The target was a fluoroacetyl-CoA-specific thioesterase-like domain-containing protein from the Nitrospinae/Tectomicrobia group.

Target sequence: MGIEDIPGGAEGAYTVTVAEEHVPPHLRGTNAEVVSTPDLVRFMELACFGAIEPYLAPDFTSVGTVVHLKHLAGTPTGMRLEARARLVERDRRRFVFEAEIFDEEEKVAEGRHERFAVPRERSNEKLAGKIAKVRGRA

Starting nanobody, numbered sequentially along the chain: QVKLEESGGGLVQAGGSLRLSCAASGSTSDILTIGWFRQAPGKEREFVADISVLFDYAYYADSVKGRFTIYRDNYKNTVYLQMNSLKPEDTAVYYCNALLIGTSEDYWGQGTQVTVSS

The two are predicted to dock like this:
């Protein structure tokens, strides 16, 4: 676990075929049914997650903290996307990625993402307090 | 900008205890971690411990596990380092450090001297 256990330049990938569920609701039924920007963000995150998750200690995982993405081109339903991520910086438990997403014809997105390694166990007292507050409303 | 103000350093005999404090002020909403590094004479600055403000968990260097405890005030941007069973090897200037979300640049306090005599 820790920074020493993760190779510099670790890489991840995520591949998906665009489906109707990925089309934003306001474009469904139009001649412009393409993957939504939020789904591209999710695909980027999955590629970044995959780049480091195998190297983290078993009791740790990572959570996203920063997302920055440029959506450069549309991809229609039925076409394959590949998100590719590369670890470009790490500082303690903070990880910074550069990512690109390609469809079958061109690069359709590029971005930068940050993740932070955290214990898998739910020991976050701040979150527990929020949960208790919500449950107390009933 | 974040400002960090340390306190609590001093001279103590081996086996003793000290508690360091670090108060963060300014633009503190983006703090990811706040914690401590130390630098002994002739050595590089090394990580001691930090706490994730966002996820509220502590992480320690192996050399201090079991002896040092880091925690924060739930109502303040103040972090405490309780240092027990101090050894002469713990003698160093201790620096508070804040790491922010979305930047590679850290913020540092001015440092507080901890001296452990035999």
């Amino acid at each position: 676990m820790g920074i020493e256990d993760i190779p510099g330049g670790a890489e991840g990938a995520y591949t998906v075929t665009v489906a109707e569920e990925h089309v934003p609701p306001h474009l469904r039924g139009t001649n412009a049914e393409v993957v939504s920007t939020p789904d591209l963000v999710r695909f980027m995150e999955l590629a970044c997650f995959g780049a480091i998750e195998p190297y983290l200690a078993p009791d740790f995982t990572s959570v996203g903290t920063v997302v920055h993405l440029k959506h450069l081109a549309g991809t229609p339903t039925g076409m394959r996307l590949e998100a590719r991520a590369r670890l470009v910086e790490r500082d303690r438990r903070r990880f910074v990625f550069e990512a690109e997403i390609f469809d079958e014809e061109e690069k359709v997105a590029e971005g930068r993402h940050e993740r932070f390694a955290v214990p898998r166990e739910r020991s976050n007292e701040k979150l527990a307090g929020k949960i208790a507050k919500v449950r107390g409303r009933a | 900008q974040v400002k960090l103000e340390e306190s609590g350093g001093g001279l103590v005999q081996a086996g003793g205890s000290l508690r360091l404090s670090c108060a963060a002020s300014g633009s503190t909403s983006d703090i990811l971690t706040i914690g401590w590094f130390r630098q002994a004479p002739g050595k590089e600055r090394e990580f001691v411990a930090d706490i994730s403000v966002l996820f509220d968990y502590a992480y320690y260097a192996d050399s201090v596990k079991g002896r040092f405890t880091i925690y924060r005030d739930n109502y303040k941007n103040t972090v405490y380092l309780q240092m027990n069973s101090l050894k002469p090897e713990d003698t160093a200037v201790y620096y508070c450090n804040a790491l922010l979300i979305g930047t590679s640049e850290d913020y540092w306090g001015q440092g507080t001297q901890v001296t452990v005599s035999s």

All structures, and whether a change helped, harmed or preserved binding, were computed rather than measured.

## Design 1: Leu32Lys, Asn97Ser, Ser104Tyr

In the starting nanobody, Leu32 of CDR1 lay against target Arg94 and Phe116, while Asn97 and Ser104 of CDR3 hydrogen-bonded to target Arg92 and Glu89, respectively. With all three replaced, the model found binding far less likely, and the start remained the working design. No reliable complex emerged, so the loss could not be traced to any one replacement.

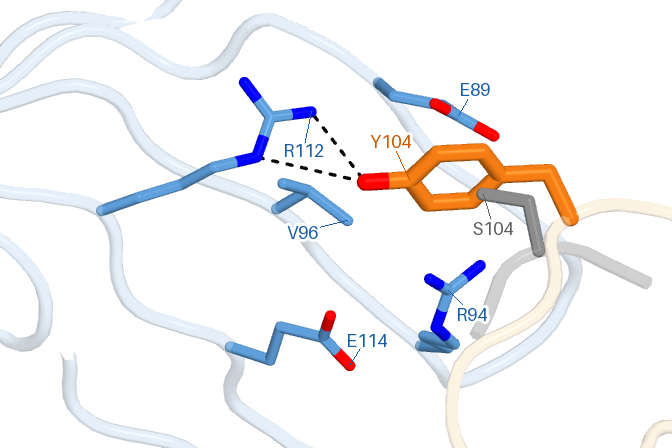
Ser104Tyr is shown with the old side chain in gray, the new one in orange, and target Glu89, Arg94 and Glu114 in blue. In every panel, a dashed line is a polar contact in that particular model; some don't hold up in repeat predictions, and the text doesn't count them.

## Design 2: Tyr59Asp

Aspartate replaced Tyr59 of CDR2, which had rested on target Phe60 and Arg93. This design was much less likely to bind, by the model, and could not be placed with confidence. Although aspartate can pair with arginine, its charge apparently did not make up for the lost aromatic surface.

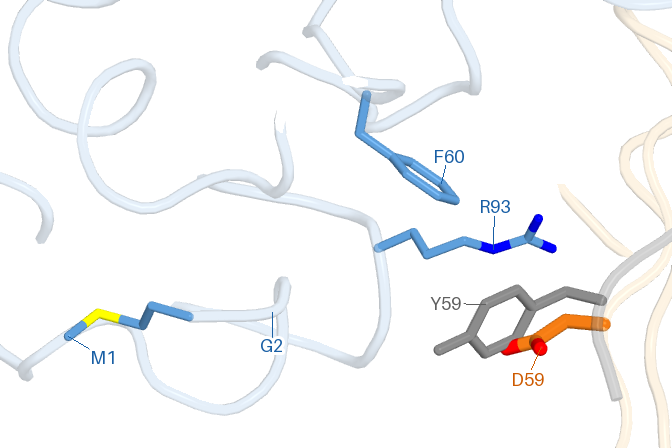
Tyr59Asp is shown beside target Met1, Phe60 and Arg93.

## Design 3: Ser52Thr

Ser52 of CDR2, which only grazed target Phe116, was enlarged by a methyl group to threonine. The predicted likelihood of binding fell sharply. There was no dependable structure to explain this, though a branched side chain may have been too bulky for the space.

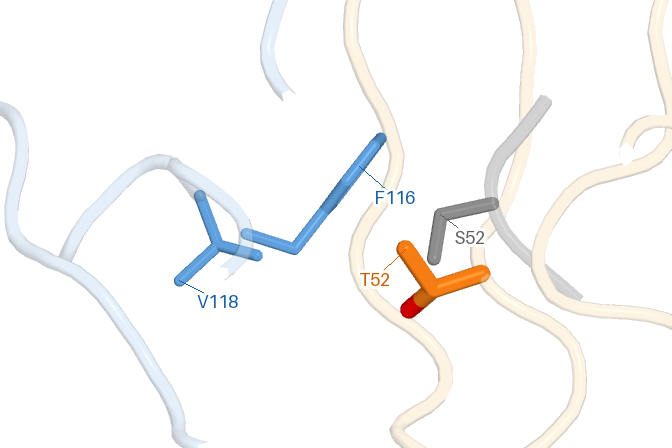
Ser52Thr appears with target Phe116 and Val118.

## Design 4: Ser29Asp, Ser52Ala, Thr103Ser

Of the binder residues replaced here, Ser29 in CDR1 had no persistent target contact, Ser52 brushed target Phe116, and Thr103 in CDR3 hydrogen-bonded through its backbone to target Arg94. The model rated the combination more likely to bind, and it became the working design.

Ala52 now packed against target Phe116, Ser103 kept the backbone bond, and Asp29 remained outside the interface. Binder Phe55 gained a backbone hydrogen bond to target Arg122, and binder Asp56 met target Asn124 and the backbone of Glu125. In CDR3, Leu99 lost its packing on target Arg92 and Arg94, and Gly102 its bond to target Glu114. A small nonpolar residue at position 52 may have seated CDR2 better, but no replacement was tested alone.

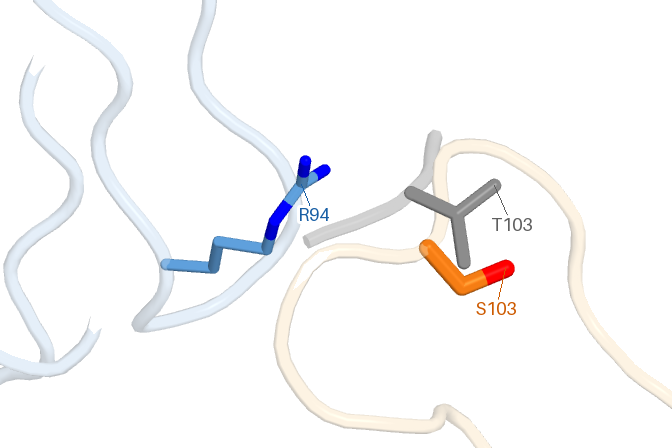
Thr103Ser is shown next to target Arg94.

## Design 5: Tyr57Leu

Tyr57 of CDR2 lay among target Phe60, Arg93, Phe116, Val118 and Pro119, hydrogen-bonding to Arg93 and the backbone of Ala117. Leucine in its place made binding far less likely in the model, which found no convincing arrangement of the chains. Hydrophobicity alone was probably insufficient, since leucine has neither a flat ring nor a hydroxyl.

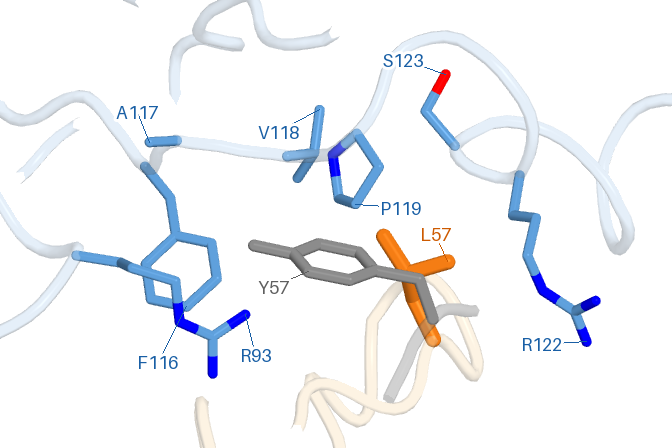
Tyr57Leu is drawn among target Arg93, Phe116, Ala117, Val118 and Pro119.

## Design 6: Tyr57Gly

Glycine removed the same tyrosine side chain entirely from its site between target Arg93 and Pro119. By the model, the chance of binding dropped steeply. Gly57 made only glancing contact with target Arg93, Arg122 and Ser123. Binder Ala52 and Phe55 both came off target Phe116, and Phe55 also left target Val118. New contacts from the Phe55 backbone to target Asn124 and from binder Leu99 to target Arg94 did not compensate. The tyrosine thus seemed to hold its neighbours in position as well.

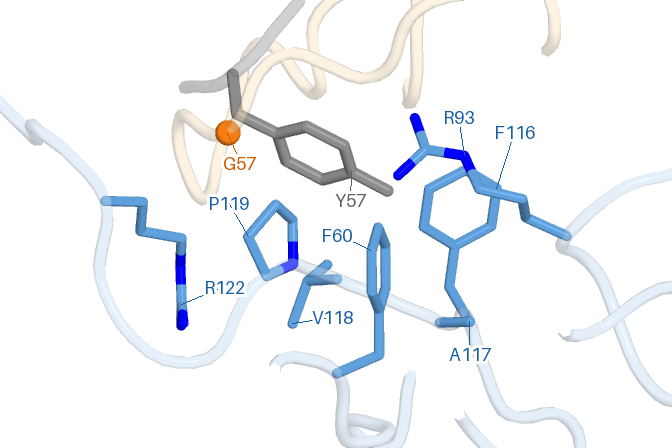
Tyr57Gly is shown with target Phe60, Arg93, Phe116, Val118 and Arg122.

## Design 7: Asp50Glu, Tyr57Trp, Ser103Arg

Three binder residues were enlarged: Asp50 of CDR2, which formed a salt bridge with target Arg93; Tyr57, which lay against that arginine; and Ser103, whose backbone bonded to target Arg94. The result was much less likely to bind, by the model, and its placement was uncertain. Crowding around target Arg93, or positive charge added near the target's arginines, could have been responsible.

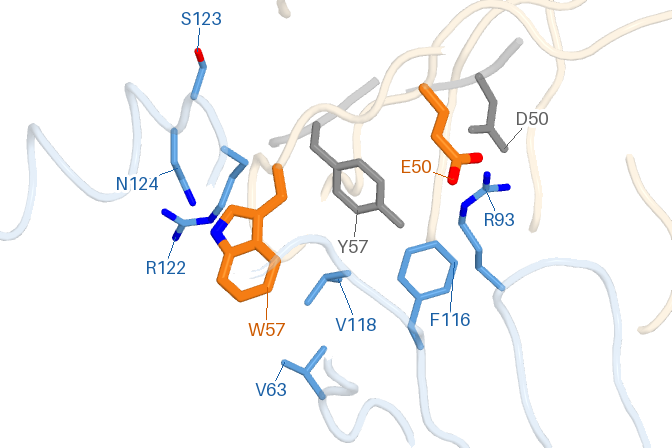
Tyr57Trp and Asp50Glu appear with target Val63, Arg93, Phe116 and Val118.

## Design 8: Phe55Met

Methionine replaced Phe55 of CDR2, which covered target Val63, Thr65, Phe116 and Val118 and bonded through its backbone to Arg122. The model judged this design less likely to bind. Met55 retained only target Val118, and binder Asp56 lost its bond to the target's Glu125 backbone. A flexible chain presumably covered this largely nonpolar patch less well than a broad ring.

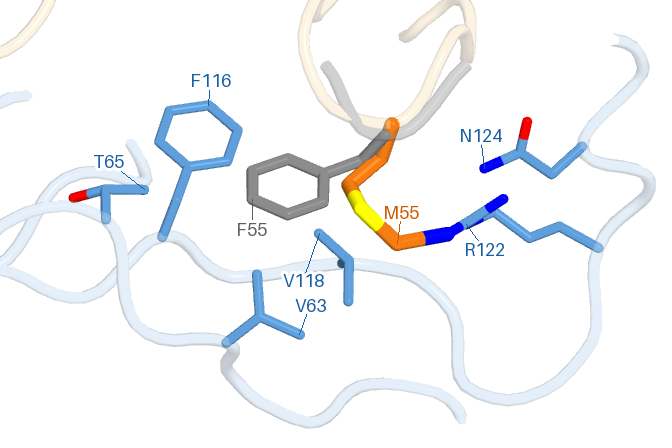
Phe55Met is shown against target Val63, Thr65, Phe116 and Val118.

## Design 9: Tyr57Val, Ile101Trp, Gly102Arg

Binder Tyr57, with its packing and hydrogen bonds around target Arg93 and Ala117, was replaced together with two CDR3 residues. Ile101 had lightly touched target Thr65 and Val66, and Gly102 target Val66 and Glu114. Binding became far less likely, according to the model, and no trustworthy complex was obtained. The earlier replacements of Tyr57 suggested that its loss could have sufficed, leaving the effect of the bulkier CDR3 unknown.

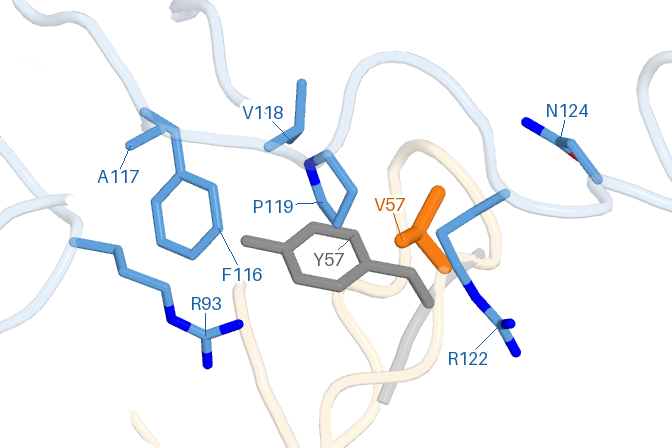
Tyr57Val is drawn with target Arg93, Phe116, Ala117 and Pro119.

## Design 10: Asp56Glu

Asp56 of CDR2, which leaned on target Asn124 and hydrogen-bonded to the backbone of Glu125, was lengthened by one methylene group. This raised the modelled likelihood of binding, and Glu56 joined the working design. It kept those contacts and also bonded to the backbone of target Lys126, while binder Tyr57 gained packing against target Arg122. Because the charge was unchanged, the benefit probably came from reach.

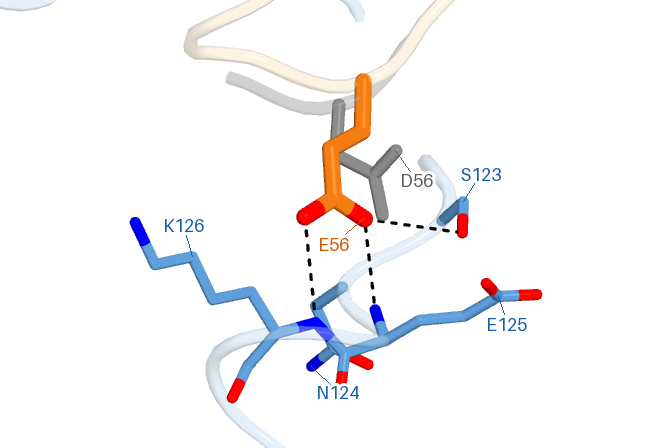
Asp56Glu is shown alongside target Ser123, Asn124, Glu125 and Lys126.

## Design 11: Asp50Asn, Glu56Gln, Tyr59Glu

Amides replaced binder Asp50, the partner of target Arg93, and binder Glu56, which held the target backbone at Glu125 and Lys126. Binder Tyr59, then touching target Met1, Phe60 and Arg93, became glutamate. The model considered this design far less likely to bind and gave it no settled position. Neutralizing the acids and removing the ring were both plausible causes, but they could not be separated.

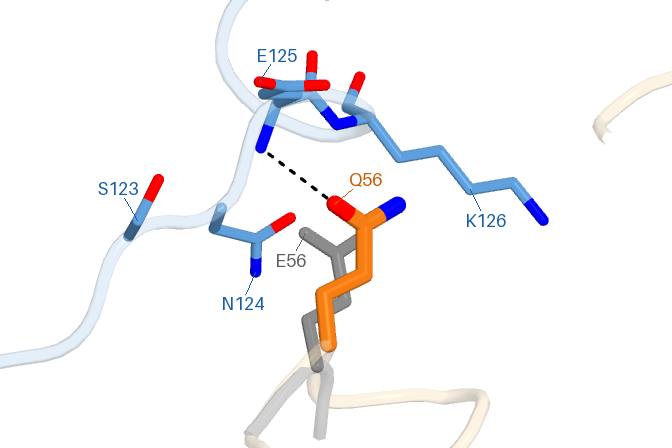
Glu56Gln appears beside target Ser123, Asn124, Glu125 and Lys126.

## Design 12: Gly102Ser

Serine was placed at binder Gly102, which had skimmed target Val66 and Glu114. Binding was predicted to be less likely. Ser102 found no lasting partner, and although binder Ile101 settled on target Thr65, framework Phe47 lost contact with target Arg92. The contacts offered no clear explanation, though the loop may have needed glycine's flexibility.

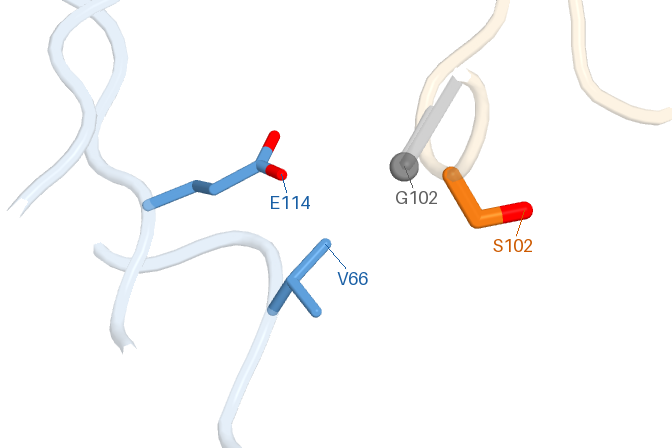
Gly102Ser is shown near target Val66 and Glu114.

## Design 13: Tyr59Ser

Serine kept a hydroxyl at binder position 59 but removed the ring that met target Met1, Phe60 and Arg93. By the model, this left the nanobody much less likely to bind. Ser59 scarcely reached target Arg93, and binder Phe47 came away from target Arg92. Hydrogen bonds from binder Phe55 to target Arg122 and from binder Tyr57 to target Arg93 also disappeared. As with aspartate, a short polar residue seemed unable to supply the ring's support.

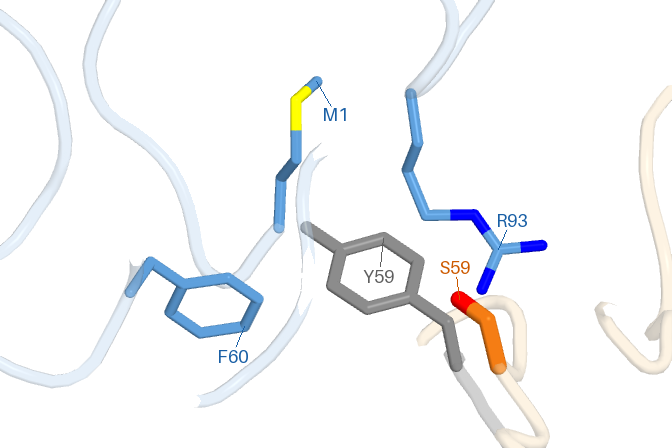
Tyr59Ser is drawn with target Met1, Phe60 and Arg93.

## Design 14: Asp106His

Asp106 of CDR3 formed a salt bridge with target Arg92 but also sat near the negative charge of target Asp91. With histidine there, the nanobody was more likely to bind, by the model, and the replacement was carried forward.

His106 hydrogen-bonded to target Asp91. Target Arg92 lost its bond to binder Asn97 but gained a hydrogen bond with binder Thr33 and a salt bridge with binder Asp50, while binder Ser104 bonded to target Glu89. The likely advantage was that a repulsion became a favorable contact while the arginine found other partners.

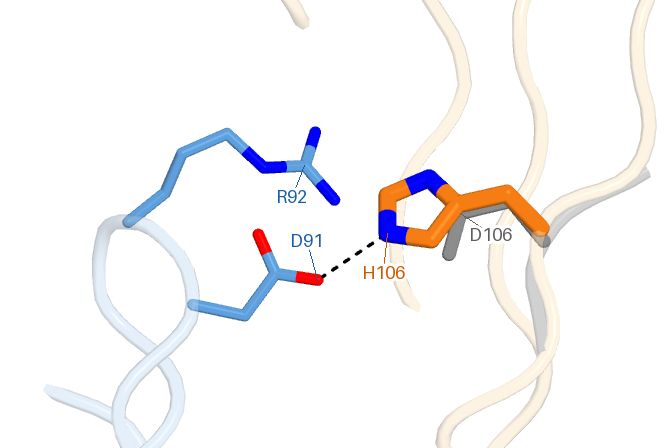
Asp106His is shown with target Asp91 and Arg92.

## Design 15: Leu32Phe

Phenylalanine replaced Leu32 of CDR1, which rested against target Phe116. The computed likelihood of binding fell below that of the working design. Phe32 nevertheless kept that contact and added target Thr65, and binder Phe55 gained packing on target Arg122. These contacts did not account for the decline.

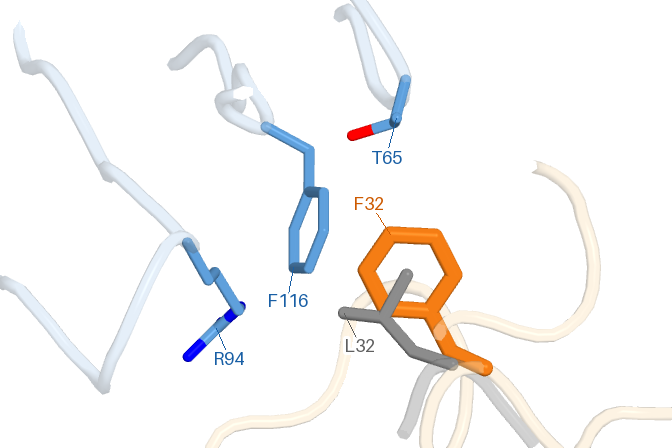
Leu32Phe appears with target Thr65, Arg94 and Phe116.

## Design 16: Tyr57Phe

This replacement removed only the hydroxyl of binder Tyr57, the residue hydrogen-bonded to target Arg93 and the Ala117 backbone. The model found binding less likely, though the decline was smaller than with leucine or glycine. Phe57 lay against target Phe60, Arg93 and Pro119, but lost the hydrogen bonds and the packing on Phe116, Val118 and Arg122. Binder Tyr59 also left target Phe60. The ring appeared to do part of the work, with the hydroxyl fixing its position.

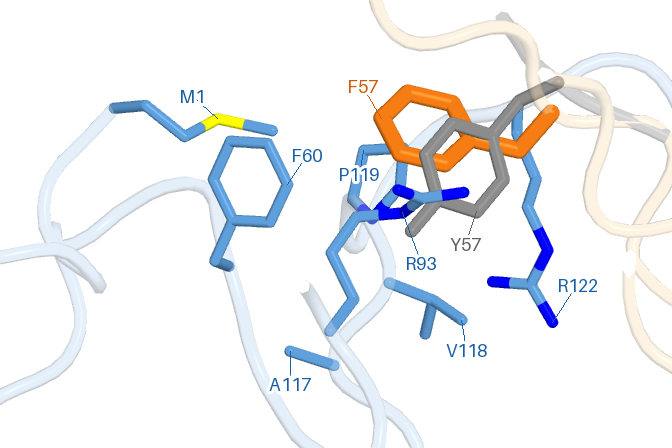
Tyr57Phe is shown among target Phe60, Arg93, Ala117 and Pro119.

## Design 17: Tyr57Asp

Aspartate put a negative charge where binder Tyr57 had touched target Arg93, Arg122 and the stretch from Phe116 to Pro119. This design was far less likely to bind, by the model. Asp57 formed a salt bridge with target Arg93 but packed only against Pro119. Binder Phe55 traded target Thr65 and Phe116 for Ser123 and Lys126, binder Thr33 lost its bond to target Arg92, and binder Leu32 gained target Arg94. Charge pairing apparently could not substitute for filling the site.

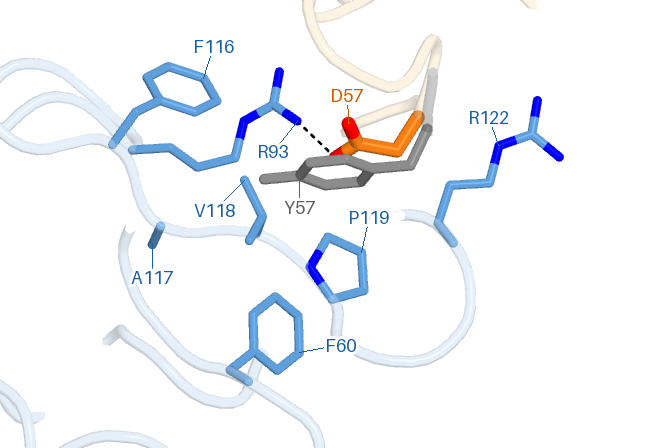
Tyr57Asp is drawn with target Arg93, Phe116, Pro119 and Arg122.

## Design 18: Ile31Leu

Ile31 of CDR1, which had no stable contact with the target, became its isomer leucine. Binding was about as likely as before in the model, and the working design was left unchanged. Although binder Leu32 gained packing on target Arg94, Leu31 itself stayed out of the interface, which probably explained the indifference.

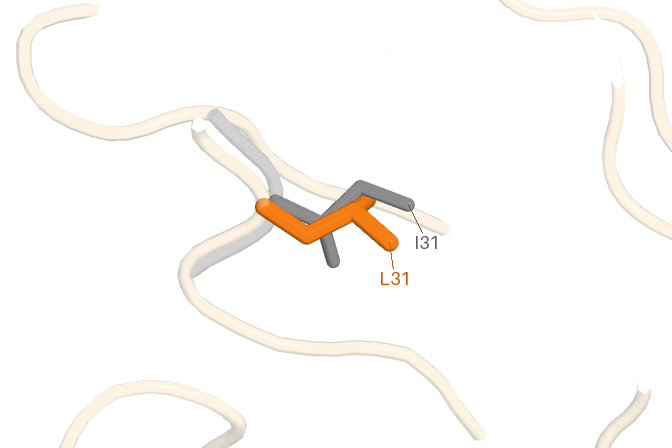
Ile31Leu is shown with no target residue near enough to draw.

## The final design and the target's preferences

The best design overall carried Ser29Asp, Ser52Ala, Asp56Glu, Thr103Ser and Asp106His. By the model, it was far more likely to bind than the starting nanobody, and its interface was predicted with confidence.

Final sequence: QVKLEESGGGLVQAGGSLRLSCAASGSTDDILTIGWFRQAPGKEREFVADIAVLFEYAYYADSVKGRFTIYRDNYKNTVYLQMNSLKPEDTAVYYCNALLIGSSEHYWGQGTQVTVSS

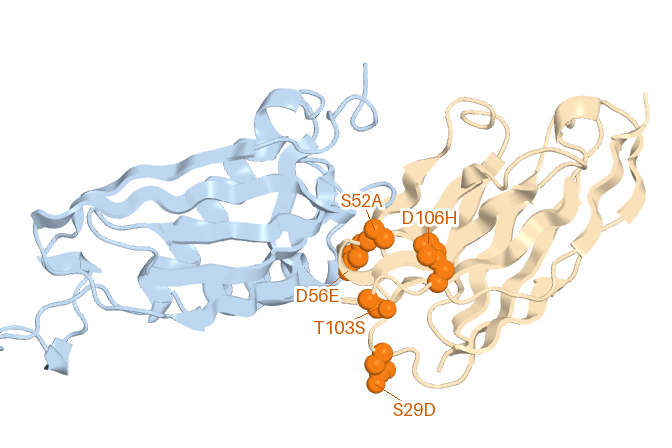
The whole final complex is shown with the target in pale blue, the binder in pale orange, and side chains that differ from the start as orange spheres.

The predictions favored an interface carried by aromatic residues in CDR2: Phe55 over target Val63, Thr65, Phe116 and Val118; Tyr57, with both ring and hydroxyl, between target Arg93 and the strand around Ala117; and Tyr59 against target Phe60 and Arg93. Around this core, they favored glutamate at binder position 56 to reach the target backbone, and histidine rather than aspartate at 106, opposite target Asp91. The best design also paired binder Asp50 with target Arg92 and Arg93 and set the small Ala52 against target Phe116, although neither contribution was isolated.

The predictions argued against threonine at binder position 52, phenylalanine at 32 and serine in place of Gly102. Most consistently, they disfavored replacing the aromatic residues at 55, 57 and 59, even when an acid offered to pair with a nearby target arginine.